The site on this bacterial DUF4258 domain-containing protein poses a problem of mixed chemistry. A cluster of arginines runs from a helix into a loop, while a second helix sets acidic side chains among small and medium-sized hydrophobic ones. An antibody Fv has to accommodate both kinds of charge and still cover the nonpolar surface. All structures and binding outcomes here are computed predictions, not measurements.

The target sequence is: MARERRLPDDPIGFIQNCVRRGRILWTYHVNMRLASRFIPRETILASVDTYELVEAYPDDKHLPSYLLLARHGSEALHVLFAADIEGDNVRVVTSYRPDPREWQPDMKTRGRKP

The starting Fv is: VH: EVTLKESGPALVKPTQTLTLTCTFSGFSLSQSKIWGGWIRQPPGKALEWLANIFYKDDKDYNPSLKNRLTISKDTSKNQVVLTMTNMDPVDTATYYCARGLWVVFDVWGQGTMVTVSS VL: DIQMTQSPSSLSASVGDRVTITCLASEDIRSYLAWYQQKPGKAPKLLIYAANILQSGVPSRFSGSGSGTDYTLTISSLQPEDFATYYCQQGKNGVMTFGGGTKVEIK

In silico complex, binder last:
Amino acid sequence: MARERRLPDDPIGFIQNCVRRGRILWTYHVNMRLASRFIPRETILASVDTYELVEAYPDDKHLPSYLLLARHGSEALHVLFAADIEGDNVRVVTSYRPDPREWQPDMKTRGRKP
Amino acid sequence: EVTLKESGPALVKPTQTLTLTCTFSGFSLSQSKIWGGWIRQPPGKALEWLANIFYKDDKDYNPSLKNRLTISKDTSKNQVVLTMTNMDPVDTATYYCARGLWVVFDVWGQGTMVTVSS
Amino acid sequence: DIQMTQSPSSLSASVGDRVTITCLASEDIRSYLAWYQQKPGKAPKLLIYAANILQSGVPSRFSGSGSGTDYTLTISSLQPEDFATYYCQQGKNGVMTFGGGTKVEIK
């Protein structure tokens, strides 16, 4: 029998606490992607108190993942975190600046709704 | 605005347990993402981190002192409490509480001097 | 545990001098680094976090730089109120470690 996936009771709180505790993993590919998009890791980290849930993917293939909105100054970013409850860490999967053609002005709601 | 104030005994005998209280003003610990920790500084020496407590009661301890430390919250009094067992004269220091910002401390209390002697 | 080696342990400088303080981490700390100023008898004050971001209200003569294992605090033109002890601090993986401190003295 496959092991049942452990989900955070409060995904945003768990992710924020991992960031505040410095329990964040960055892969080589993520670092290259952020560099090509001119997104400093420091901007993601310094905005931790602003994180808001955009979408949840509890059934994502490897770990449950959560798309968050992060704001720093005038900048808004989407950051996809994978939550590793058992390892007590989070992993940055990707980050990008949300496209206003796909997202409403709050940058949390997809733009194609009646 | 968040302010912090330490309180506790100024003198402790060896082997006794130290209990220090940090009182937060400006926010409620039960309704905010404010987190904090404790740092000590022996006279004339460098700062030494002791413990942190986070939103939703996640905790981290200095590994060299882990078996002697307990950090907790008393949300009814808006306080963070540190307990340190088996005190020794080498534990004589000024003890600070501080509020966290990411992995750093942005607001510090004034500190309380604790002397451990027979 | 990540060790933080701070240098120099003390220095003497005049008002107007450029001052540089270095911290070396025993492993990559991914810019999870802060700088604090502490005056005698007072609590530390945060100057810089995330290696290079100035805390609100900190004068622009303070700057932080570095990445990986090597980090530097610079005071571009030392002022009378800057004579103090400076500490670096890393915060990677839930364990915080301070450097040994750098005392900046007049002359």
């Amino acid at each position: 029998m496959a092991r049942e996936r452990r989900l955070p009771d409060d995904p945003i709180g768990f992710i924020q606490n991992c960031v505040r505790r410095g329990r964040i993993l960055w892969t080589y590919h993520v670092n290259m992607r952020l560099a090509s998009r001119f997104i400093p890791r420091e901007t993601i980290l310094a905005s931790v108190d602003t994180y808001e849930l955009v979408e949840a993917y509890p059934d994502d293939k490897h770990l449950p993942s959560y798309l968050l909105l992060a704001r720093h100054g005038s900048e808004a970013l989407h950051v996809l975190f994978a939550a590793d409850i058992e390892g007590d860490n989070v992993r940055v999967v990707t980050s990008y600046r949300p496209d206003p053609r796909e997202w409403q002005p709050d940058m949390k709601t997809r733009g194609r709704k009646p | 605005e968040v302010t912090l104030k330490e309180s506790g005994p100024a003198l402790v005998k060896p082997t006794q347990t130290l209990t220090l209280t940090c009182t937060f003003s400006g926010f409620s610990l039960s309704q905010s993402k404010i987190w904090g920790g404790w740092i000590r500084q022996p006279p004339g020496k460098a700062l030494e981190w002791l413990a942190n407590i986070f939103y939703k009661d996640d905790k981290d301890y200095n590994p060299s002192l882990k078996n002697r430390l307990t950090i907790s919250k008393d949300t009814s009094k808006n306080q963070v409490v540190l307990t340190m067992t088996n005190m020794d004269p080498v534990d004589t220091a000024t003890y600070y509480c501080a509020r966290g910002l990411w992995v750093v401390f942005d607001v510090w209390g004034q500190g309380t001097m604790v002397t451990v002697s027979s | 545990d990540i060790q933080m080696t701070q240098s120099p342990s003390s220095l003497s400088a005049s008002v107007g001098d450029r001052v540089t303080i270095t911290c070396l981490a025993s492993e990559d700390i991914r810019s999870y680094l802060a700088w604090y100023q502490q005056k005698p008898g007072k609590a530390p004050k945060l100057l810089i976090y995330a290696a290079n971001i100035l805390q609100s209200g900190v004068p622009s003569r303070f700057s932080g730089s570095g990445s990986g294992t090597d980090y530097t605090l610079t005071i571009s033109s030392l002022q009378p109120e800057d004579f103090a002890t400076y500490y670096c601090q890393q915060g990677k993986n839930g364990v915080m470690t301070f450097g040994g401190g750098t005392k900046v003295e007049i002359k």

Numbering is sequential along each chain. Binder residues are labelled heavy or light, and unlabelled residues belong to the target.

Trial 1 puts light N93E on the binder, and predicted binding falls sharply against the start. Light Asn93 makes a backbone-to-backbone hydrogen bond with target Gly22, but the glutamate variant cannot be placed reliably on the target. Glutamate could in principle make the same bond, so the contact does not explain the loss. The start remains the current lead.

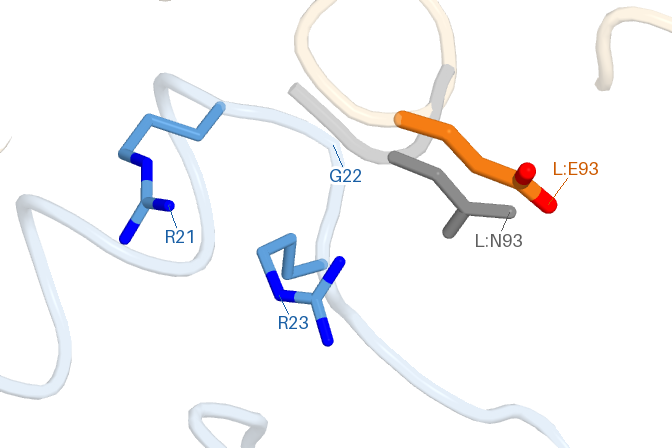
Light N93E beside target Arg21, Gly22 and Arg23, with the old side chain gray, the new one orange and the target's residues blue. Throughout, dashed lines are the polar contacts of just the one model drawn; the text counts only contacts that most of the models share.

In trial 2, the heavy F54Y + light R30N mutant looks like a large improvement in the prediction, and it becomes the current lead. Heavy Tyr54 lies against Arg20 and Arg21, as the phenylalanine does. Light Arg30 only grazes Trp26 and Arg41, whereas the asparagine settles onto Trp26. Elsewhere, heavy Trp102 shifts from Val19 and Leu45 to Val48, light Tyr32 takes over its hydrogen bond to the Val19 backbone, and the backbone of heavy Ser32 bonds to Arg20. Removing a positive charge near Arg41 plausibly helps, although the two changes cannot be credited separately.

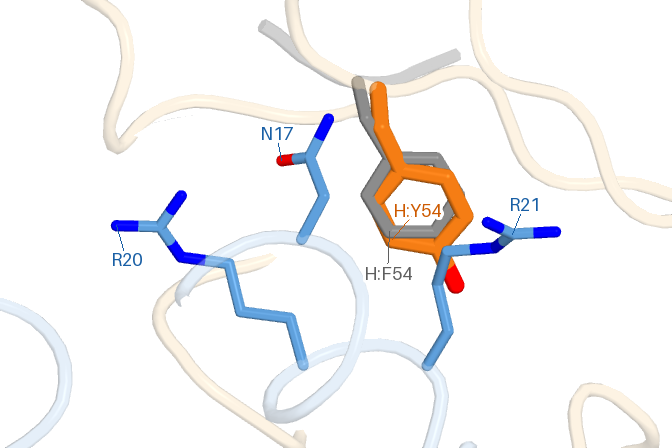
Heavy F54Y with target Asn17, Arg20 and Arg21.

The heavy K33S + light N30E + light G91L variant of trial 3 is expected to bind better than the current lead, and all three changes carry forward. Heavy Ser33 keeps the lysine's contact with Asp49. Light Glu30 adds a hydrogen bond to Trp26 and reaches Arg41, and light Leu91 rests on Arg21 and Gly22, which the glycine hardly reaches. The gain could come from filling that space, from an acid near an arginine, or from the combination.

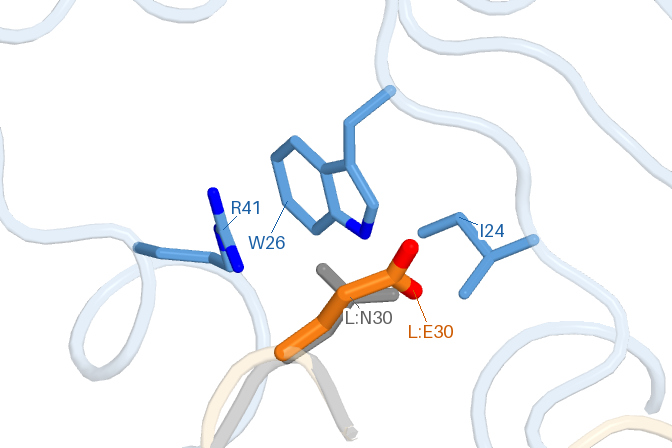
Light N30E with target Ile24, Trp26 and Arg41.

Trial 4 sets heavy W35E + heavy V103L against the current lead, and the pair is predicted to underperform it badly. In the lead, heavy Trp35 brushes Arg20 and heavy Val103 fits against Val19 and Arg20. The variant has no dependable bound structure, so there is no telling whether the lost ring, the new charge or the longer leucine is responsible.

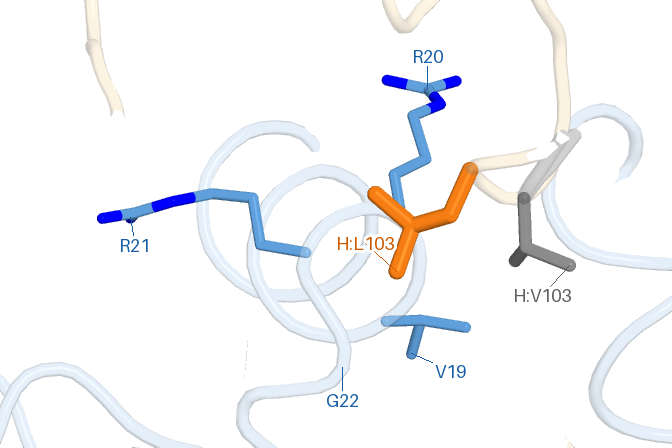
Heavy V103L, laid onto the earlier design's pose, with target Val19, Arg20, Arg21 and Gly22.

With heavy D58E on the binder in trial 5, predicted binding goes down. Heavy Asp58 hydrogen-bonds to Asn17 and lies against Arg21 in a salt bridge. Glutamate keeps the bridge but loses the Asn17 bond and comes close to the like charge of Asp88. Heavy Asp60 also loses its bridge to Arg23, although heavy Trp102 gains a hydrogen bond to Asp49. One extra methylene seems enough to disturb this polar network.

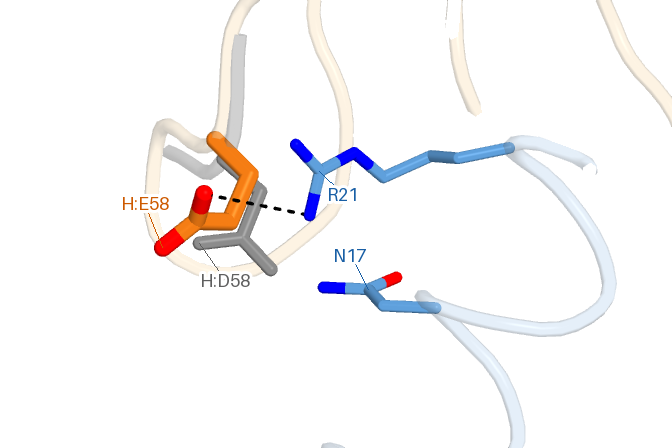
Heavy D58E with target Asn17 and Arg21.

Frankly, the heavy D60M + heavy W102E mutant of trial 6 looks like a long step backward in the prediction. Methionine cannot form the salt bridges that heavy Asp60 makes with Arg21 and Arg23, and replacing the tryptophan on Val48 would put an acid near Asp49. Either could hurt, but no trustworthy complex emerges to distinguish them.

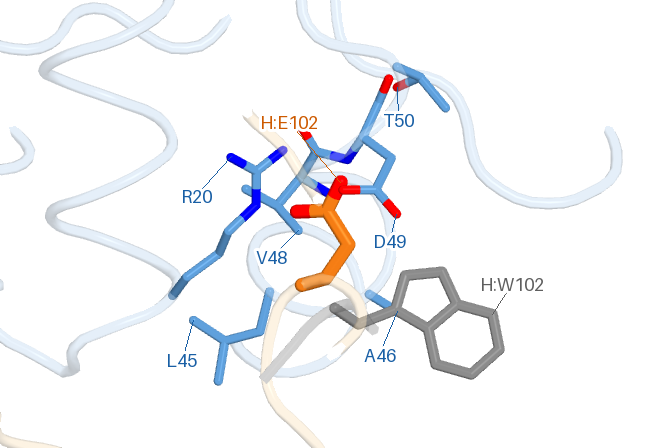
Heavy W102E, laid onto the earlier design's pose, with target Arg20, Leu45, Ala46, Val48, Asp49 and Thr50.

In trial 7, heavy W35F + heavy V103W is predicted to leave the Fv much less able to bind. Heavy Phe35 has no lasting contact with the target, and heavy Trp103 touches Arg20 and Leu45 in place of the valine's Val19 and Arg20. Heavy Ser33 comes off Asp49, heavy Tyr54 off Arg20, and heavy Tyr55 loses its backbone bond to Asn17. New links from heavy Trp102 to Asp49 and light Asp28 to Arg41 do not compensate. Redistributing this much bulk probably unseats the heavy-chain loops.

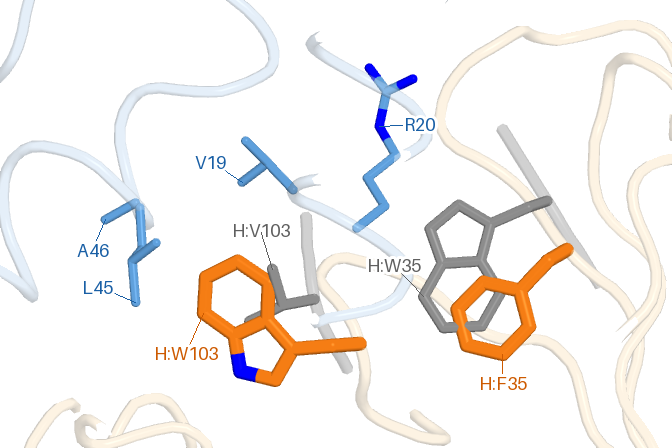
Heavy W35F + heavy V103W with target Val19, Arg20, Leu45 and Ala46.

Trial 8 makes the single change heavy W102K, which is computed to outperform the current lead and replaces it. Both side chains lie against Val48, so the contacts alone do not explain the gain. Lysine may keep the nonpolar contact through its methylenes while offering a charge that suits nearby Asp49, although no salt bridge appears.

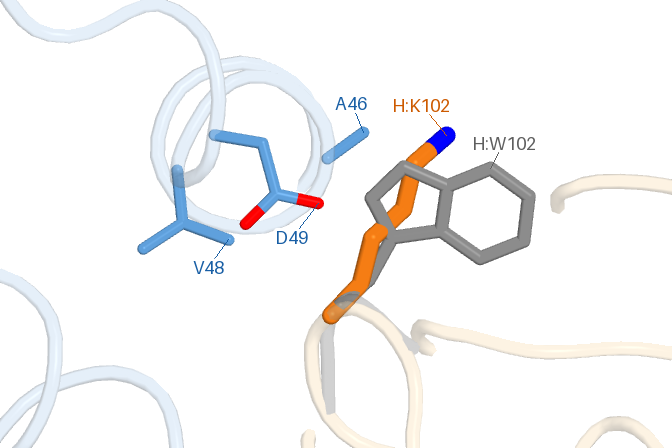
Heavy W102K with target Ala46, Val48 and Asp49.

Trial 9 puts heavy D60S + heavy K102Y + light L91R on the binder, and predicted binding drops steeply. Heavy Tyr102 covers Val48 and Asp49, with a backbone hydrogen bond to the latter, and light Arg91 lies along Arg20 and Arg21, bonding to the Arg20 backbone. Heavy Ser60, however, gives up the salt bridges to Arg21 and Arg23. Taking an acid away from the arginine cluster while adding another arginine probably outweighs the new contacts.

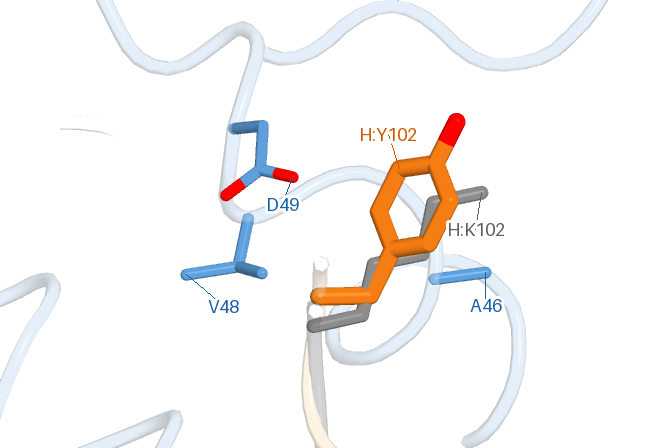
Heavy K102Y with target Ala46, Val48 and Asp49.

In trial 10, the heavy D60E + light S31G + light A50Y mutant looks like a step backward as modelled. Heavy Glu60 preserves the salt bridges, though close to Asp88, and light Gly31 loses the serine's hydrogen bond to Glu42. Light Tyr50 extends beyond the alanine's contact with Glu42 to Leu45 and Ala46, bonding to the Leu45 backbone, while light Tyr49 leaves Ala46 and light Asn52 leaves Glu42. The ring may be displacing its neighbours, but this trial does not isolate it.

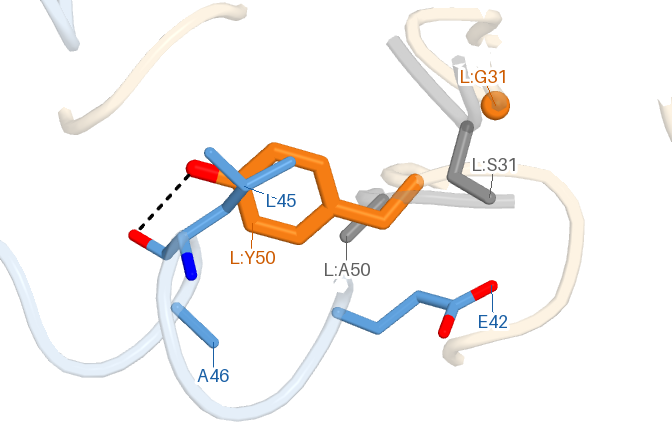
Light S31G + light A50Y with target Glu42, Leu45 and Ala46.

The heavy S33H variant of trial 11 is expected to bind about as well as the current lead. Histidine meets Asp49 just as serine does, which suggests there is room for a ring here but little use for one. The serine stays.

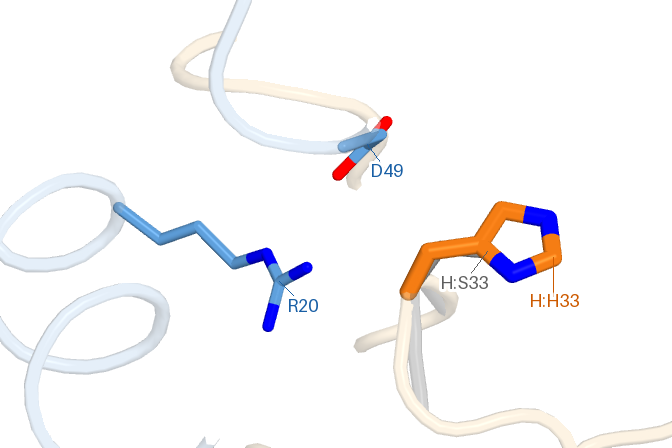
Heavy S33H with target Arg20 and Asp49.

Trial 12 compares heavy Y55G + heavy K102Y with the current lead, and the pair is predicted to underperform it. Heavy Gly55 retains the bond to Asn17, which runs through the backbone, and heavy Tyr102 touches Asp49 as well as Val48. No lost contact accounts for the result. The cost may lie in a more flexible loop with glycine, or in giving up the lysine's charge.

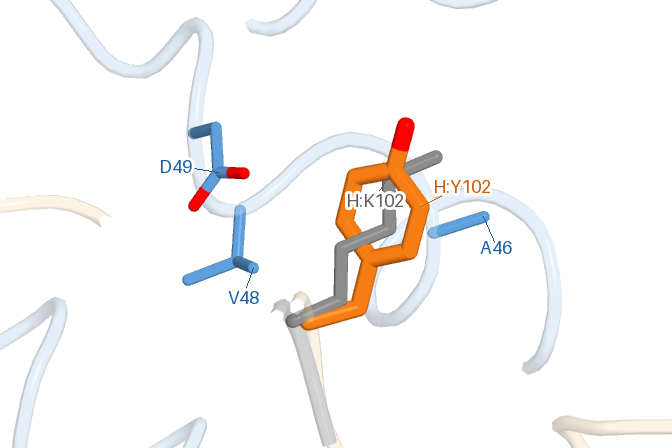
Heavy K102Y beside target Ala46, Val48 and Asp49.

With heavy I34K + heavy L101K + light S31G in trial 13, predicted binding is about level, and the current lead stands. Heavy position 34 makes no persistent contact either way, and heavy Lys101 only skims Asp49, like the leucine. Light Gly31 again forfeits the hydrogen bond to Glu42, and light Asn52 and light Ile53 also leave that residue, while light Asp28 gains a salt bridge to Arg41. Either these Glu42 contacts are worth little or their loss is offset.

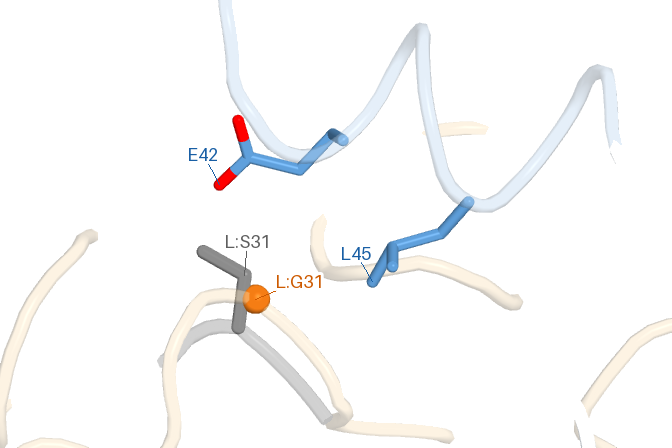
Light S31G with target Glu42 and Leu45.

Honestly, the heavy L101N mutant of trial 14 looks like a wash in the prediction, and it is not kept. Leucine and asparagine both sit at the fringe of Asp49, and a new contact between heavy Lys102 and Ala46 makes no evident difference. The position seems too peripheral for polarity to matter.

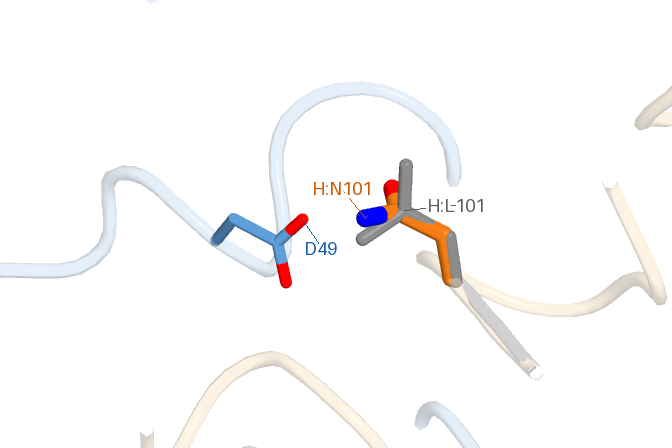
Heavy L101N with target Asp49.

In trial 15, light A50H is predicted to leave the Fv less able to bind. Histidine reaches Leu45 and Ala46 as well as Glu42, and heavy Lys102 gains a hydrogen bond to the Ala46 backbone. In exchange, light Tyr49 loses Ala46, and light Asn52 and light Ile53 lose Glu42. This echoes the tyrosine in trial 10, now from a single change, and suggests that a small residue here lets the surrounding loop lie against the helix.

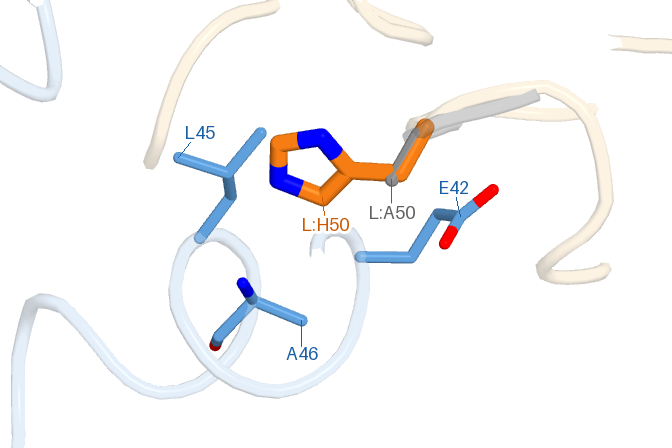
Light A50H with target Glu42, Leu45 and Ala46.

Trial 16 sets heavy S33T + light E30N against the current lead, and the pair is computed to roughly match it, so neither is adopted. Heavy Thr33 still meets Asp49, and light Asn30 rests on Trp26 and Arg41 as the glutamate does. Unless the changes cancel, a negative charge at light position 30 appears dispensable.

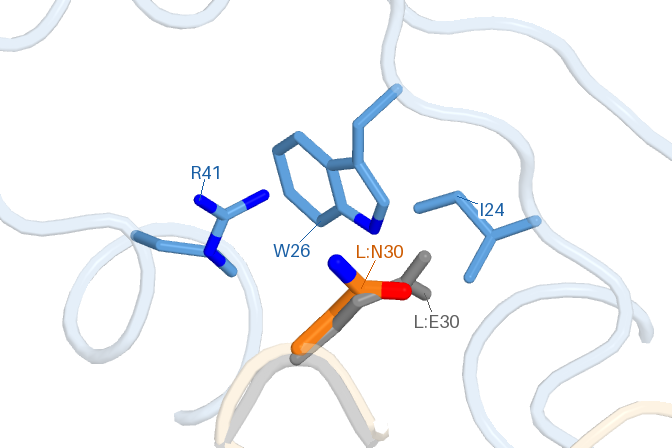
Light E30N with target Ile24, Trp26 and Arg41.

Trial 17 puts heavy D60E alone on the binder, and predicted binding is essentially flat, so the aspartate stays. Glutamate keeps the bridges to Arg21 and Arg23 and adds packing against Arg21, which may balance its approach to Asp88. That points to the light-chain changes as the likelier cause of the loss in trial 10.

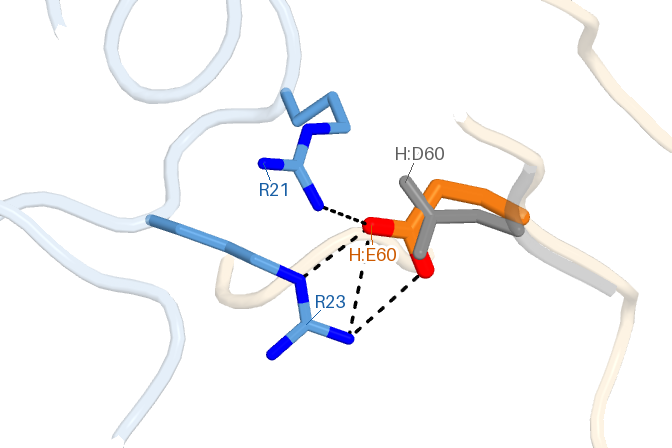
Heavy D60E with target Arg21 and Arg23.

The best design overall is the one from trial 8, predicted to bind far better than the start and modelled with a confident interface. It carries heavy K33S + heavy F54Y + heavy W102K + light R30E + light G91L.

Its sequence is: VH: EVTLKESGPALVKPTQTLTLTCTFSGFSLSQSSIWGGWIRQPPGKALEWLANIYYKDDKDYNPSLKNRLTISKDTSKNQVVLTMTNMDPVDTATYYCARGLKVVFDVWGQGTMVTVSS VL: DIQMTQSPSSLSASVGDRVTITCLASEDIESYLAWYQQKPGKAPKLLIYAANILQSGVPSRFSGSGSGTDYTLTISSLQPEDFATYYCQQLKNGVMTFGGGTKVEIK

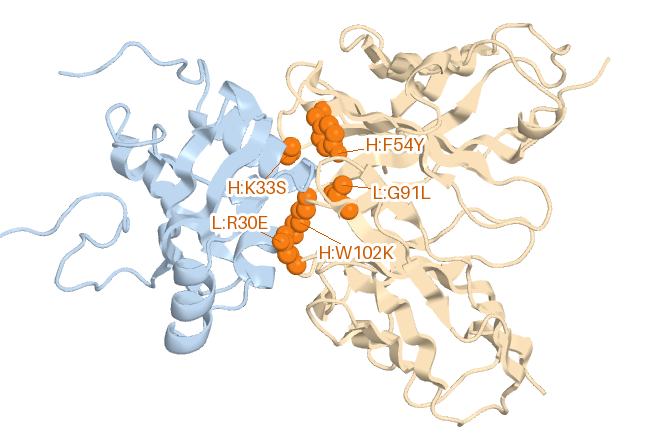
The whole final complex, with the target pale blue, the binder pale orange and the side chains that differ from the start as orange spheres.

Against this target, the predictions favor acids and aromatic rings around the arginine cluster. Heavy position 58 prefers aspartate to glutamate for engaging Asn17 and Arg21, while heavy position 60 accepts either acid for bridging Arg21 and Arg23. Heavy Tyr54, heavy Trp35 and light Leu91 supply the packing there, though none is tested alone. Light Asn93 and light Gly94 pair with the target backbone, and light Tyr32 bonds to Val19 while covering Gly22, Ile24 and Leu45.

Toward the second helix, they favor lysine over tryptophan at heavy position 102, a small residue such as alanine at light position 50, and asparagine or glutamate at light position 30, beside Trp26 and Arg41. Heavy positions 33 and 101 tolerate several side chains. The predictions argue against glutamate at light position 93, bulk at light position 50, and combinations that remove the acid at heavy position 60 or replace heavy Trp35 while enlarging heavy Val103. On this surface, a larger side chain that gains contacts at its neighbours' expense tends to lower predicted binding.